# Redesigning a minibinder against a DUF1292 protein

The target was a DUF1292 domain-containing protein from Bacteroidia. Its binding site comprised β-strands rich in aromatic residues, together with several charged side chains and a neighboring loop.

Target sequence: MEEHTDYKEFERPDGKMVRVVFELYRYEILFYYFEFKHDANSNWQSLSNKDDNGFFSYKVIDRHGNEKVESVLFPTNEELSEALEEINKRYNIISM

Starting binder, 90 residues: MLDEKAIAEVEAMSDKEVEALVKEFENSEPLSEEEKERRRDLLFAIVKRYAPPDAEIKLNPGKNRASFKGPLEAKDIELMKVVQRVLRRL

Computed backbone of the complex, before any changes:
């Protein structure tokens, strides 16, 4: 395996989804980053500008055309640890 | 190993200058082993610049590899993908 992108997804109770995206090369994690979806019908977007409470704020247009501010919690430490553990096991990676 | 001269040189660049340097490396071949080593030192310094401040950076100069333990900022993802690709081809 040369270069590869993989991820671990987490569904939140409100229908939002987050994932940790891993860029891998020859069984090593080179770096990772976070993405989210507003709902199942949305495209994945990058998470940035984490606030003091761990949230990313973004705008959506509702079915009536009204602009609303929504927020999504960044992957928690528990979610990140689970994602790292799963990827490390999947690719036999040690100590990352 | 991180080269102090390369770190200082990269830190003096703007984000646009770093992007231009990486693109130049992507679109050309090093002309000598000395230039290859210099490019590697600069690319490692670029990894250090964009990795999270507290991140542990893992370097393997013999394999032209650099990785870090920490999330990358969204704005830097595409640049870092190119940096890693250039390193692999070096």
């Amino acid at each position: 395996m040369e270069e590869h992108t993989d991820y671990k997804e987490f569904e939140r109770p409100d229908g939002k989804m987050v994932r940790v995206v891993f860029e891998l090369y020859r069984y090593e994690i080179l770096f990772y980053y976070f993405e989210f979806k507003h709902d199942a019908n949305s495209n994945w977007q990058s998470l940035s500008n984490k606030d003091d409470n761990g949230f990313f704020s973004y705008k959506v247009i509702d079915r009536h055309g009204n602009e609303k501010v929504e927020s999504v919690l960044f992957p928690t430490n528990e979610e990140l640890s689970e994602a790292l553990e799963e990827i490390n096991k999947r690719y036999n990676i040690i100590s990352m | 190993m991180l080269d102090e001269k390369a770190i200082a040189e990269v830190e003096a660049m703007s984000d646009k200058e770093v992007e231009a340097l990486v693109k130049e490396f992507e679109n050309s071949e090093p002309l000598s082993e000395e230039e290859k080593e210099r490019r590697r030192d600069l690319l490692f310094a670029i990894v250090k610049r964009y990795a999270p401040p507290d991140a542990e950076i893992k370097l393997n100069p013999g394999k032209n590899r650099a990785s870090f333990k920490g999330p990358l900022e969204a704005k830097d993802i595409e640049l870092m993908k190119v940096v890693q690709r250039v390193l692999r081809r070096l």

The binder's second strand and the following loop paired with a target strand through backbone hydrogen bonds, while its fourth helix lay across nearby side chains. Every structure and binding effect described here was computed, not measured. Each variant was made from the best design so far, the incumbent, and compared with it.

## 1. Position 58

The first variant had tryptophan in place of Lys58, a first-strand residue that grazed the target's Glu28 and Met96. The change was predicted to be harmful. Tryptophan rested against Met96, but this perhaps failed to repay the loss of positive charge near Glu28.

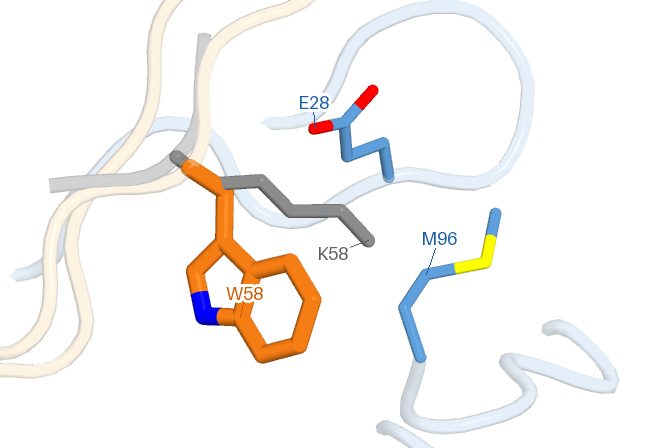
Tryptophan (orange) in place of Lys58 (gray), with target Glu28 and Met96 (blue). These views use one predicted model apiece and draw its polar contacts as dashes; the text counts only contacts that most of the models share.

## 2. Positions 65 and 72

Tyrosines stood in place of Arg65 and Leu72. The second-strand arginine had touched target Tyr25 and Arg26 and formed a salt bridge with Glu28; the loop leucine had met target Phe31 and shared a backbone hydrogen bond with Tyr32. The variant was far inferior by the score. No reliable binding arrangement emerged, and the blame could not be apportioned.

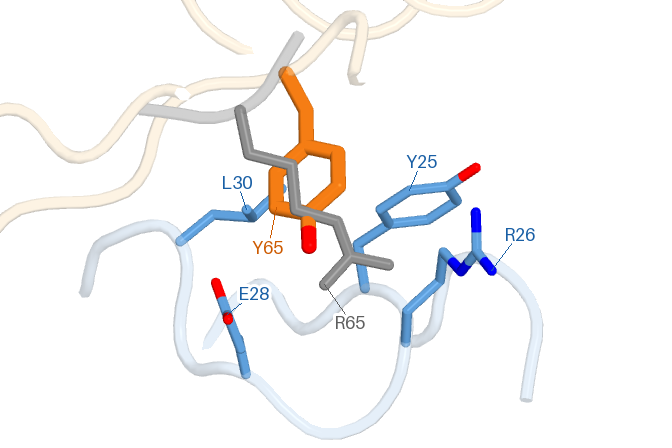
Tyrosine in place of Arg65, with target Tyr25, Arg26, Glu28 and Leu30.

## 3. Positions 65 and 77

Lysine in place of Arg65, the partner of target Glu28, accompanied phenylalanine in place of Ile77, a fourth-helix residue lying against target Tyr33. Predicted binding was much weaker, and the binder could not be placed with confidence. Lysine's shorter reach or phenylalanine's bulk may have been responsible.

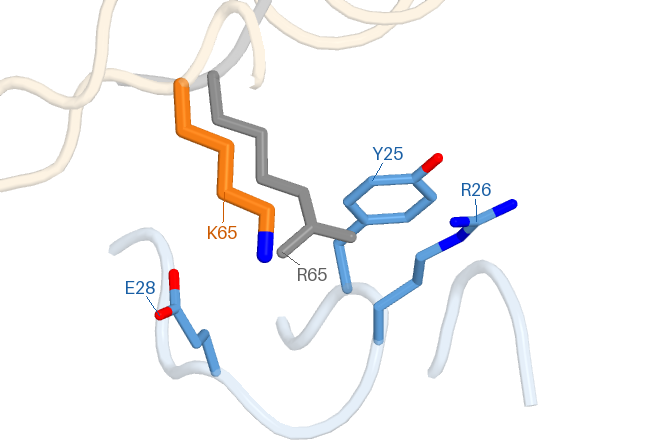
Lysine in place of Arg65, with target Tyr25, Arg26 and Glu28.

## 4. Positions 70 and 71

The binder's loop received glutamates in place of Gly70, which brushed target Tyr32, and Pro71, which leaned on Tyr32 and Phe34. The modelled interface deteriorated. Glu71 kept both aromatic contacts, and Glu70 and Lys69 gained backbone bonds to target Tyr32 and Leu30, respectively, although binder Gln84 lost touch with target Phe31. The cost of bringing charges against aromatic rings possibly outweighed the gains.

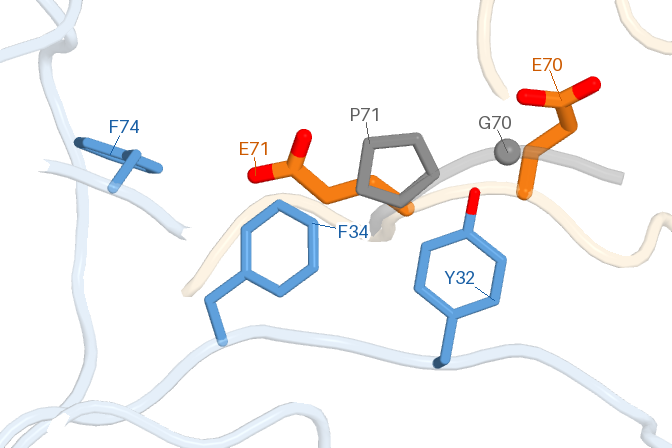
Glutamates in place of Gly70 and Pro71, with target Tyr32, Phe34 and Phe74.

## 5. Positions 71 and 74

Alanine in place of Pro71, beside target Tyr32 and Phe34, came with glycine in place of Ala74, a fourth-helix residue that skimmed target Ser46, Leu47 and Ser48. This variant was predicted to bind more tightly and became the incumbent. Ala71 retained both aromatic contacts, and Gly74 formed a backbone hydrogen bond with target Leu47. Binder Glu73 now met target Ser48 and bonded to the backbone of Asn49. Smaller residues plausibly allowed a closer approach to the target's loop, though neither change was tested alone.

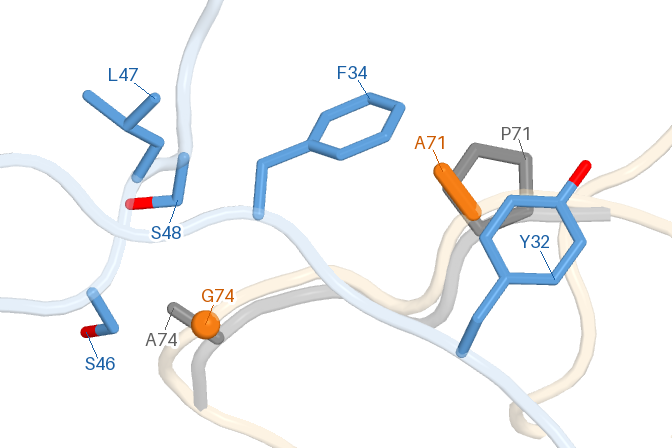
Alanine in place of Pro71 and glycine in place of Ala74, with target Tyr32, Phe34, Ser46, Leu47 and Ser48.

## 6. Position 60

Aspartate was tried in place of Asn60, a first-strand residue without lasting target contact. The change was predicted to be harmless, but offered no clear gain and was dropped. Aspartate likewise stayed off the target, and a new salt bridge between binder Lys58 and target Glu28 brought no evident benefit.

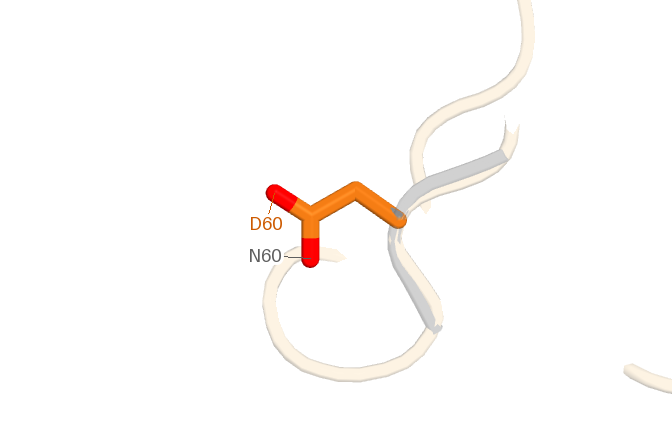
Aspartate in place of Asn60, with no target residue near enough to draw.

## 7. Position 65

Tyrosine in place of Arg65 was now tested alone. In the incumbent, arginine touched target Tyr25 and Leu30 and paired with Glu28, close to the similarly charged Arg26. The variant was inferior by the score. Tyrosine kept the Tyr25 and Leu30 contacts and hydrogen-bonded to Glu28, while binder Ser67 lost its own bond to that glutamate. A neutral ring seemed a poor substitute for arginine, even with binder Lys58 now bridging to Glu28.

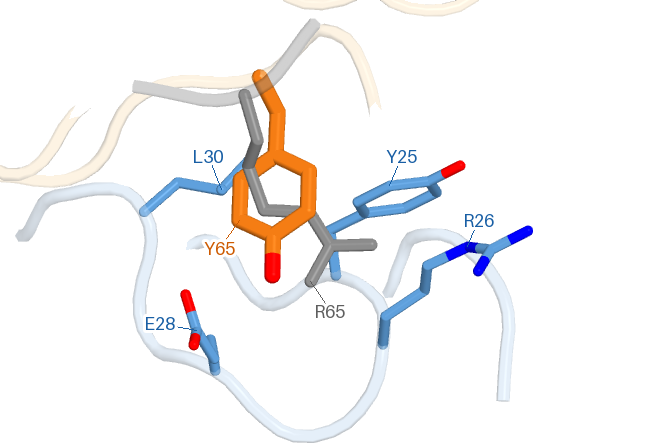
Tyrosine in place of Arg65, with target Tyr25, Arg26, Glu28 and Leu30.

## 8. Position 68

The second strand took isoleucine in place of Phe68, which lay against target Phe31 and shared a backbone bond with Leu30. The modelled interface improved, and the change was carried forward. Both contacts persisted, so they did not explain the gain; the preference of β-branched residues for strands may have contributed.

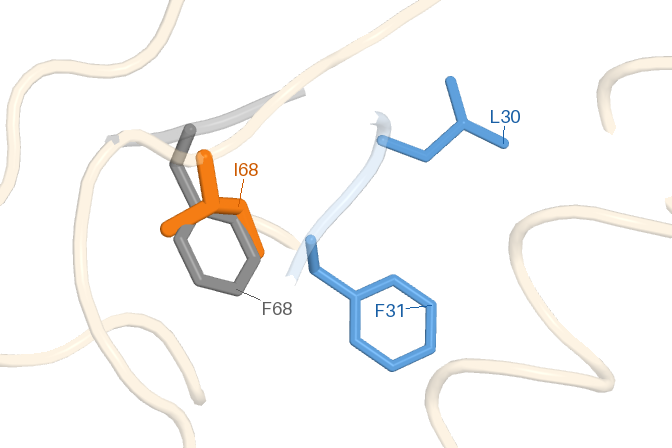
Isoleucine in place of Phe68, with target Leu30 and Phe31.

## 9. Position 58

Serine went in place of Lys58, which only grazed target Glu28. Predicted binding was essentially unchanged, and the incumbent stayed. Serine made no persistent contact, suggesting that the charge was dispensable and that tryptophan's earlier penalty owed more to bulk.

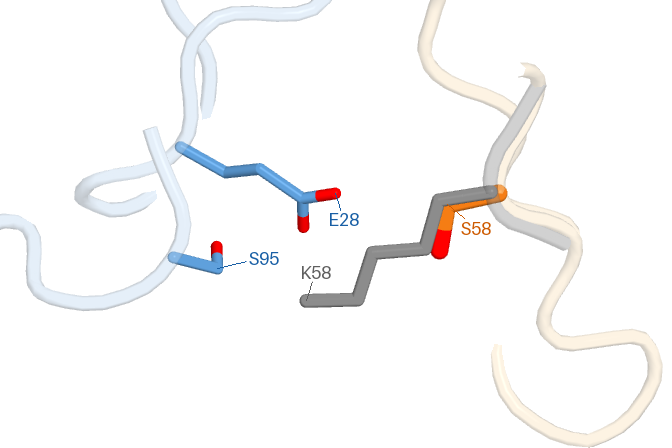
Serine in place of Lys58, with target Glu28 and Ser95.

## 10. Position 73

This variant carried isoleucine in place of Glu73, the loop residue that touched target Ser48 and bonded to the Asn49 backbone. It was predicted to bind more weakly. Isoleucine merely brushed target Leu47 and Ser48, and the salt bridge from binder Lys81 to target Glu23 disappeared. A hydrocarbon side chain cannot accept a hydrogen bond, which probably mattered here.

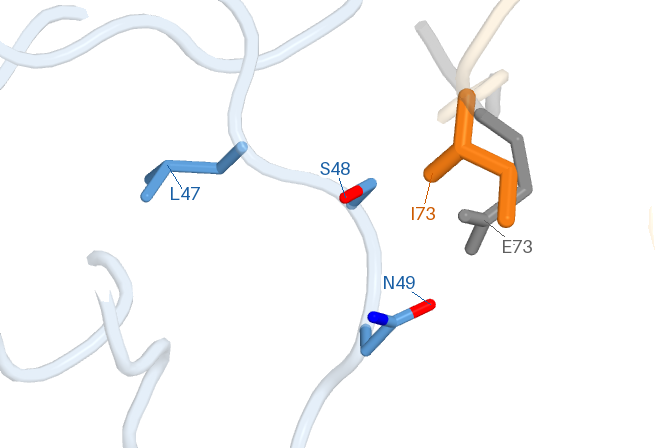
Isoleucine in place of Glu73, with target Leu47, Ser48 and Asn49.

## 11. Position 70

Glutamine was put in place of Gly70, whose backbone hydrogen-bonded to target Tyr32. The modelled interface deteriorated sharply. Glutamine scarcely reached Tyr32, and the binder shifted: its Arg65 and Ser67 left target Leu30, its Phe44 met target Tyr25 and Leu30, and its Lys81 lost the salt bridge. As the earlier double glutamate variant also suggested, this loop position may need glycine's small size or conformational freedom.

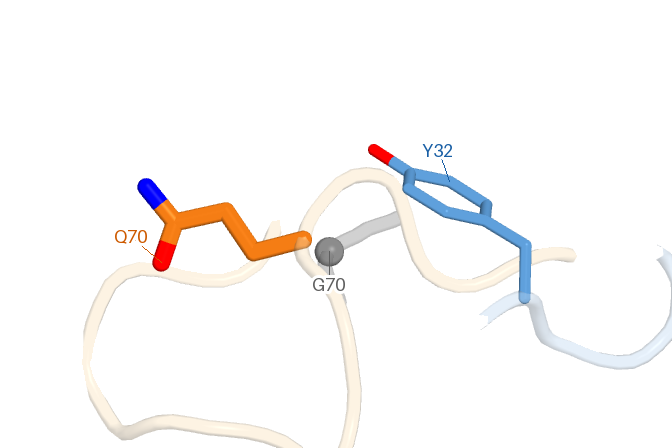
Glutamine in place of Gly70, with target Tyr32.

## 12. Position 77

Valine in place of Ile77 shortened the side chain facing target Tyr33. The change was predicted to be helpful and joined the incumbent. Valine still met Tyr33, the bond between binder Gly74 and target Leu47 reappeared, and the backbones of Gly74 and Lys75 bonded to target Ser48. Slightly less bulk probably let the helix settle against the target's loop.

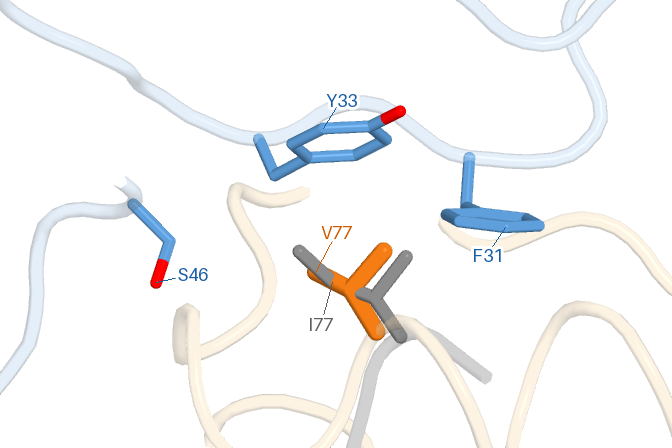
Valine in place of Ile77, with target Phe31, Tyr33 and Ser46.

## 13. Position 88

The fourth helix received glutamate in place of Arg88, which touched target Tyr25 and formed a salt bridge with Glu3. By the score, the variant was inferior. Glutamate hydrogen-bonded to Tyr25 but sat near the negative Glu3, presumably turning attraction into repulsion.

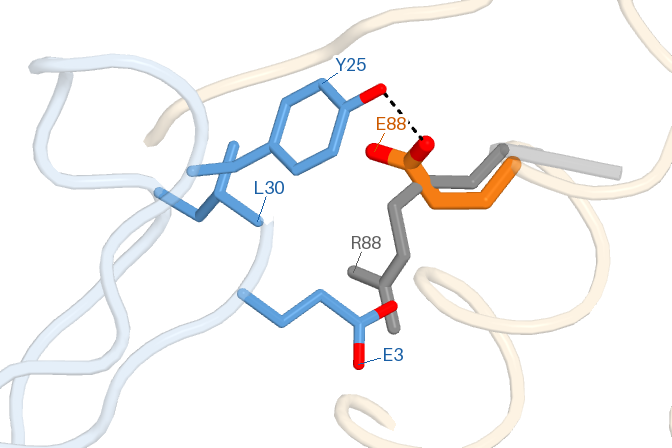
Glutamate in place of Arg88, with target Glu3, Tyr25 and Leu30.

## 14. Positions 66 and 73

Aspartate in place of Ala66, a second-strand residue lightly touching target Leu30, was combined with lysine in place of Glu73, the partner of target Ser48 and Asn49. The pair was predicted to be very harmful. The binder lay in a different orientation, with Asp66 grazing target Asn77 and Lys73 lacking a stable partner. Either new charge could have upset the original fit.

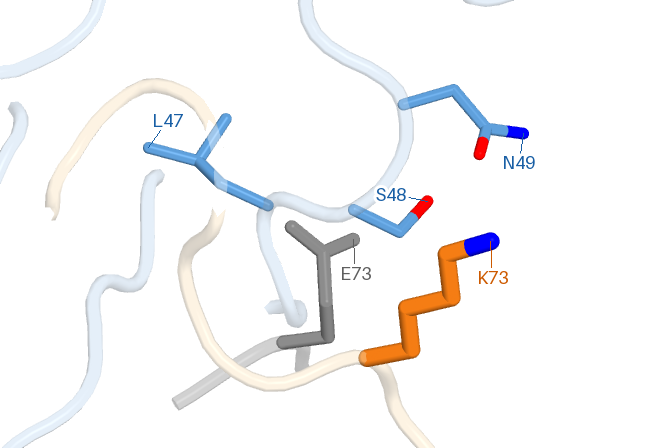
Lysine in place of Glu73, with target Leu47, Ser48 and Asn49.

## 15. Position 80

Serine stood in place of Met80, which reached from the fourth helix to target Phe31. Weaker binding was predicted. Serine still touched the ring, but binder Gly74 and Lys75 lost their bonds to target Ser48. A small polar side chain probably covered Phe31 less well than methionine did.

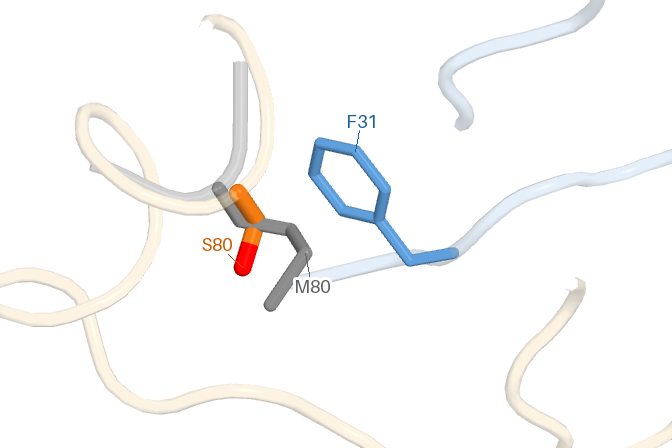
Serine in place of Met80, with target Phe31.

## 16. Positions 58 and 72

Proline in place of Lys58, at the fringe of target Glu28, came with glutamate in place of Leu72, which adjoined target Phe31 and bonded to the Tyr32 backbone. The variant was predicted to bind far more weakly, and no dependable complex emerged. Proline may have disrupted the first strand, or glutamate may have resisted burial beside Phe31.

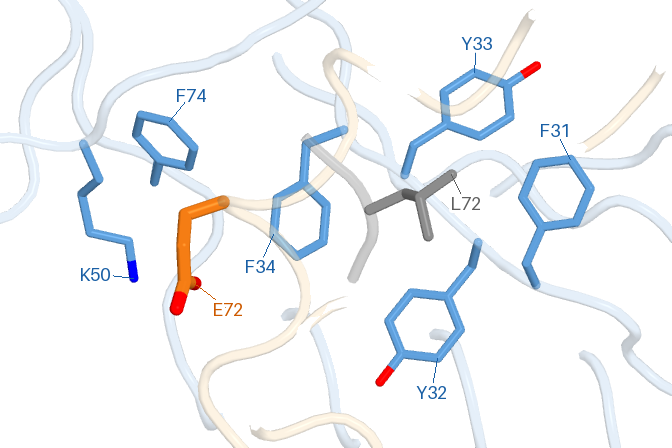
Glutamate in place of Leu72, overlaid on the earlier design's pose, with target Phe31, Tyr32, Tyr33, Phe34, Lys50 and Phe74.

## The resulting design

The best design was variant 12, far superior to the start by the score. It carried isoleucine in place of Phe68, alanine in place of Pro71, glycine in place of Ala74 and valine in place of Ile77.

Final sequence: MLDEKAIAEVEAMSDKEVEALVKEFENSEPLSEEEKERRRDLLFAIVKRYAPPDAEIKLNPGKNRASIKGALEGKDVELMKVVQRVLRRL

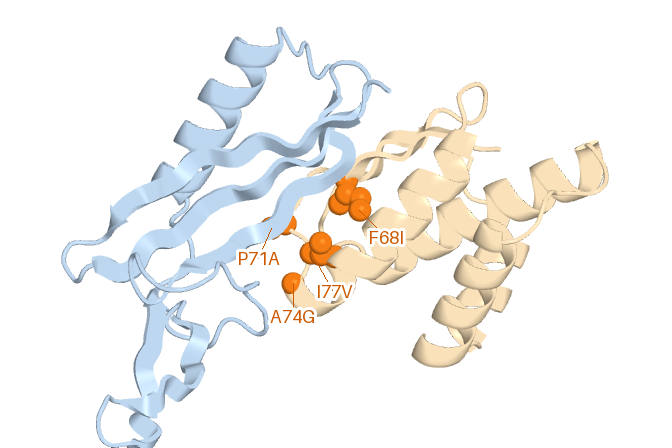
The final complex, with the target pale blue, the binder pale orange and the side chains that differ from the start as orange spheres.

## What the target wanted

The predictions favored a binder that paired its backbone with target Leu30 and Tyr32 and surrounded target Phe31 with nonpolar side chains, here Ile68, Leu72 and Met80. They favored compact residues in the binder's loop and adjoining helix: Gly70, Ala71 together with Gly74, and Val77. Around this center, they preferred binder Arg65 opposite target Glu28, Arg88 opposite target Glu3, and a hydrogen-bond acceptor, Glu73, facing the target's loop.

Binder positions 58 and 60 tolerated small polar replacements. The predictions disfavored a bulky ring at 58, loss of arginine at 65 or 88, a long side chain at 70, a nonpolar residue at 73 and a small polar one at 80. Acidic residues at 66, 71 and 72 and phenylalanine at 77 also appeared unfavorable, although that evidence came only from paired changes.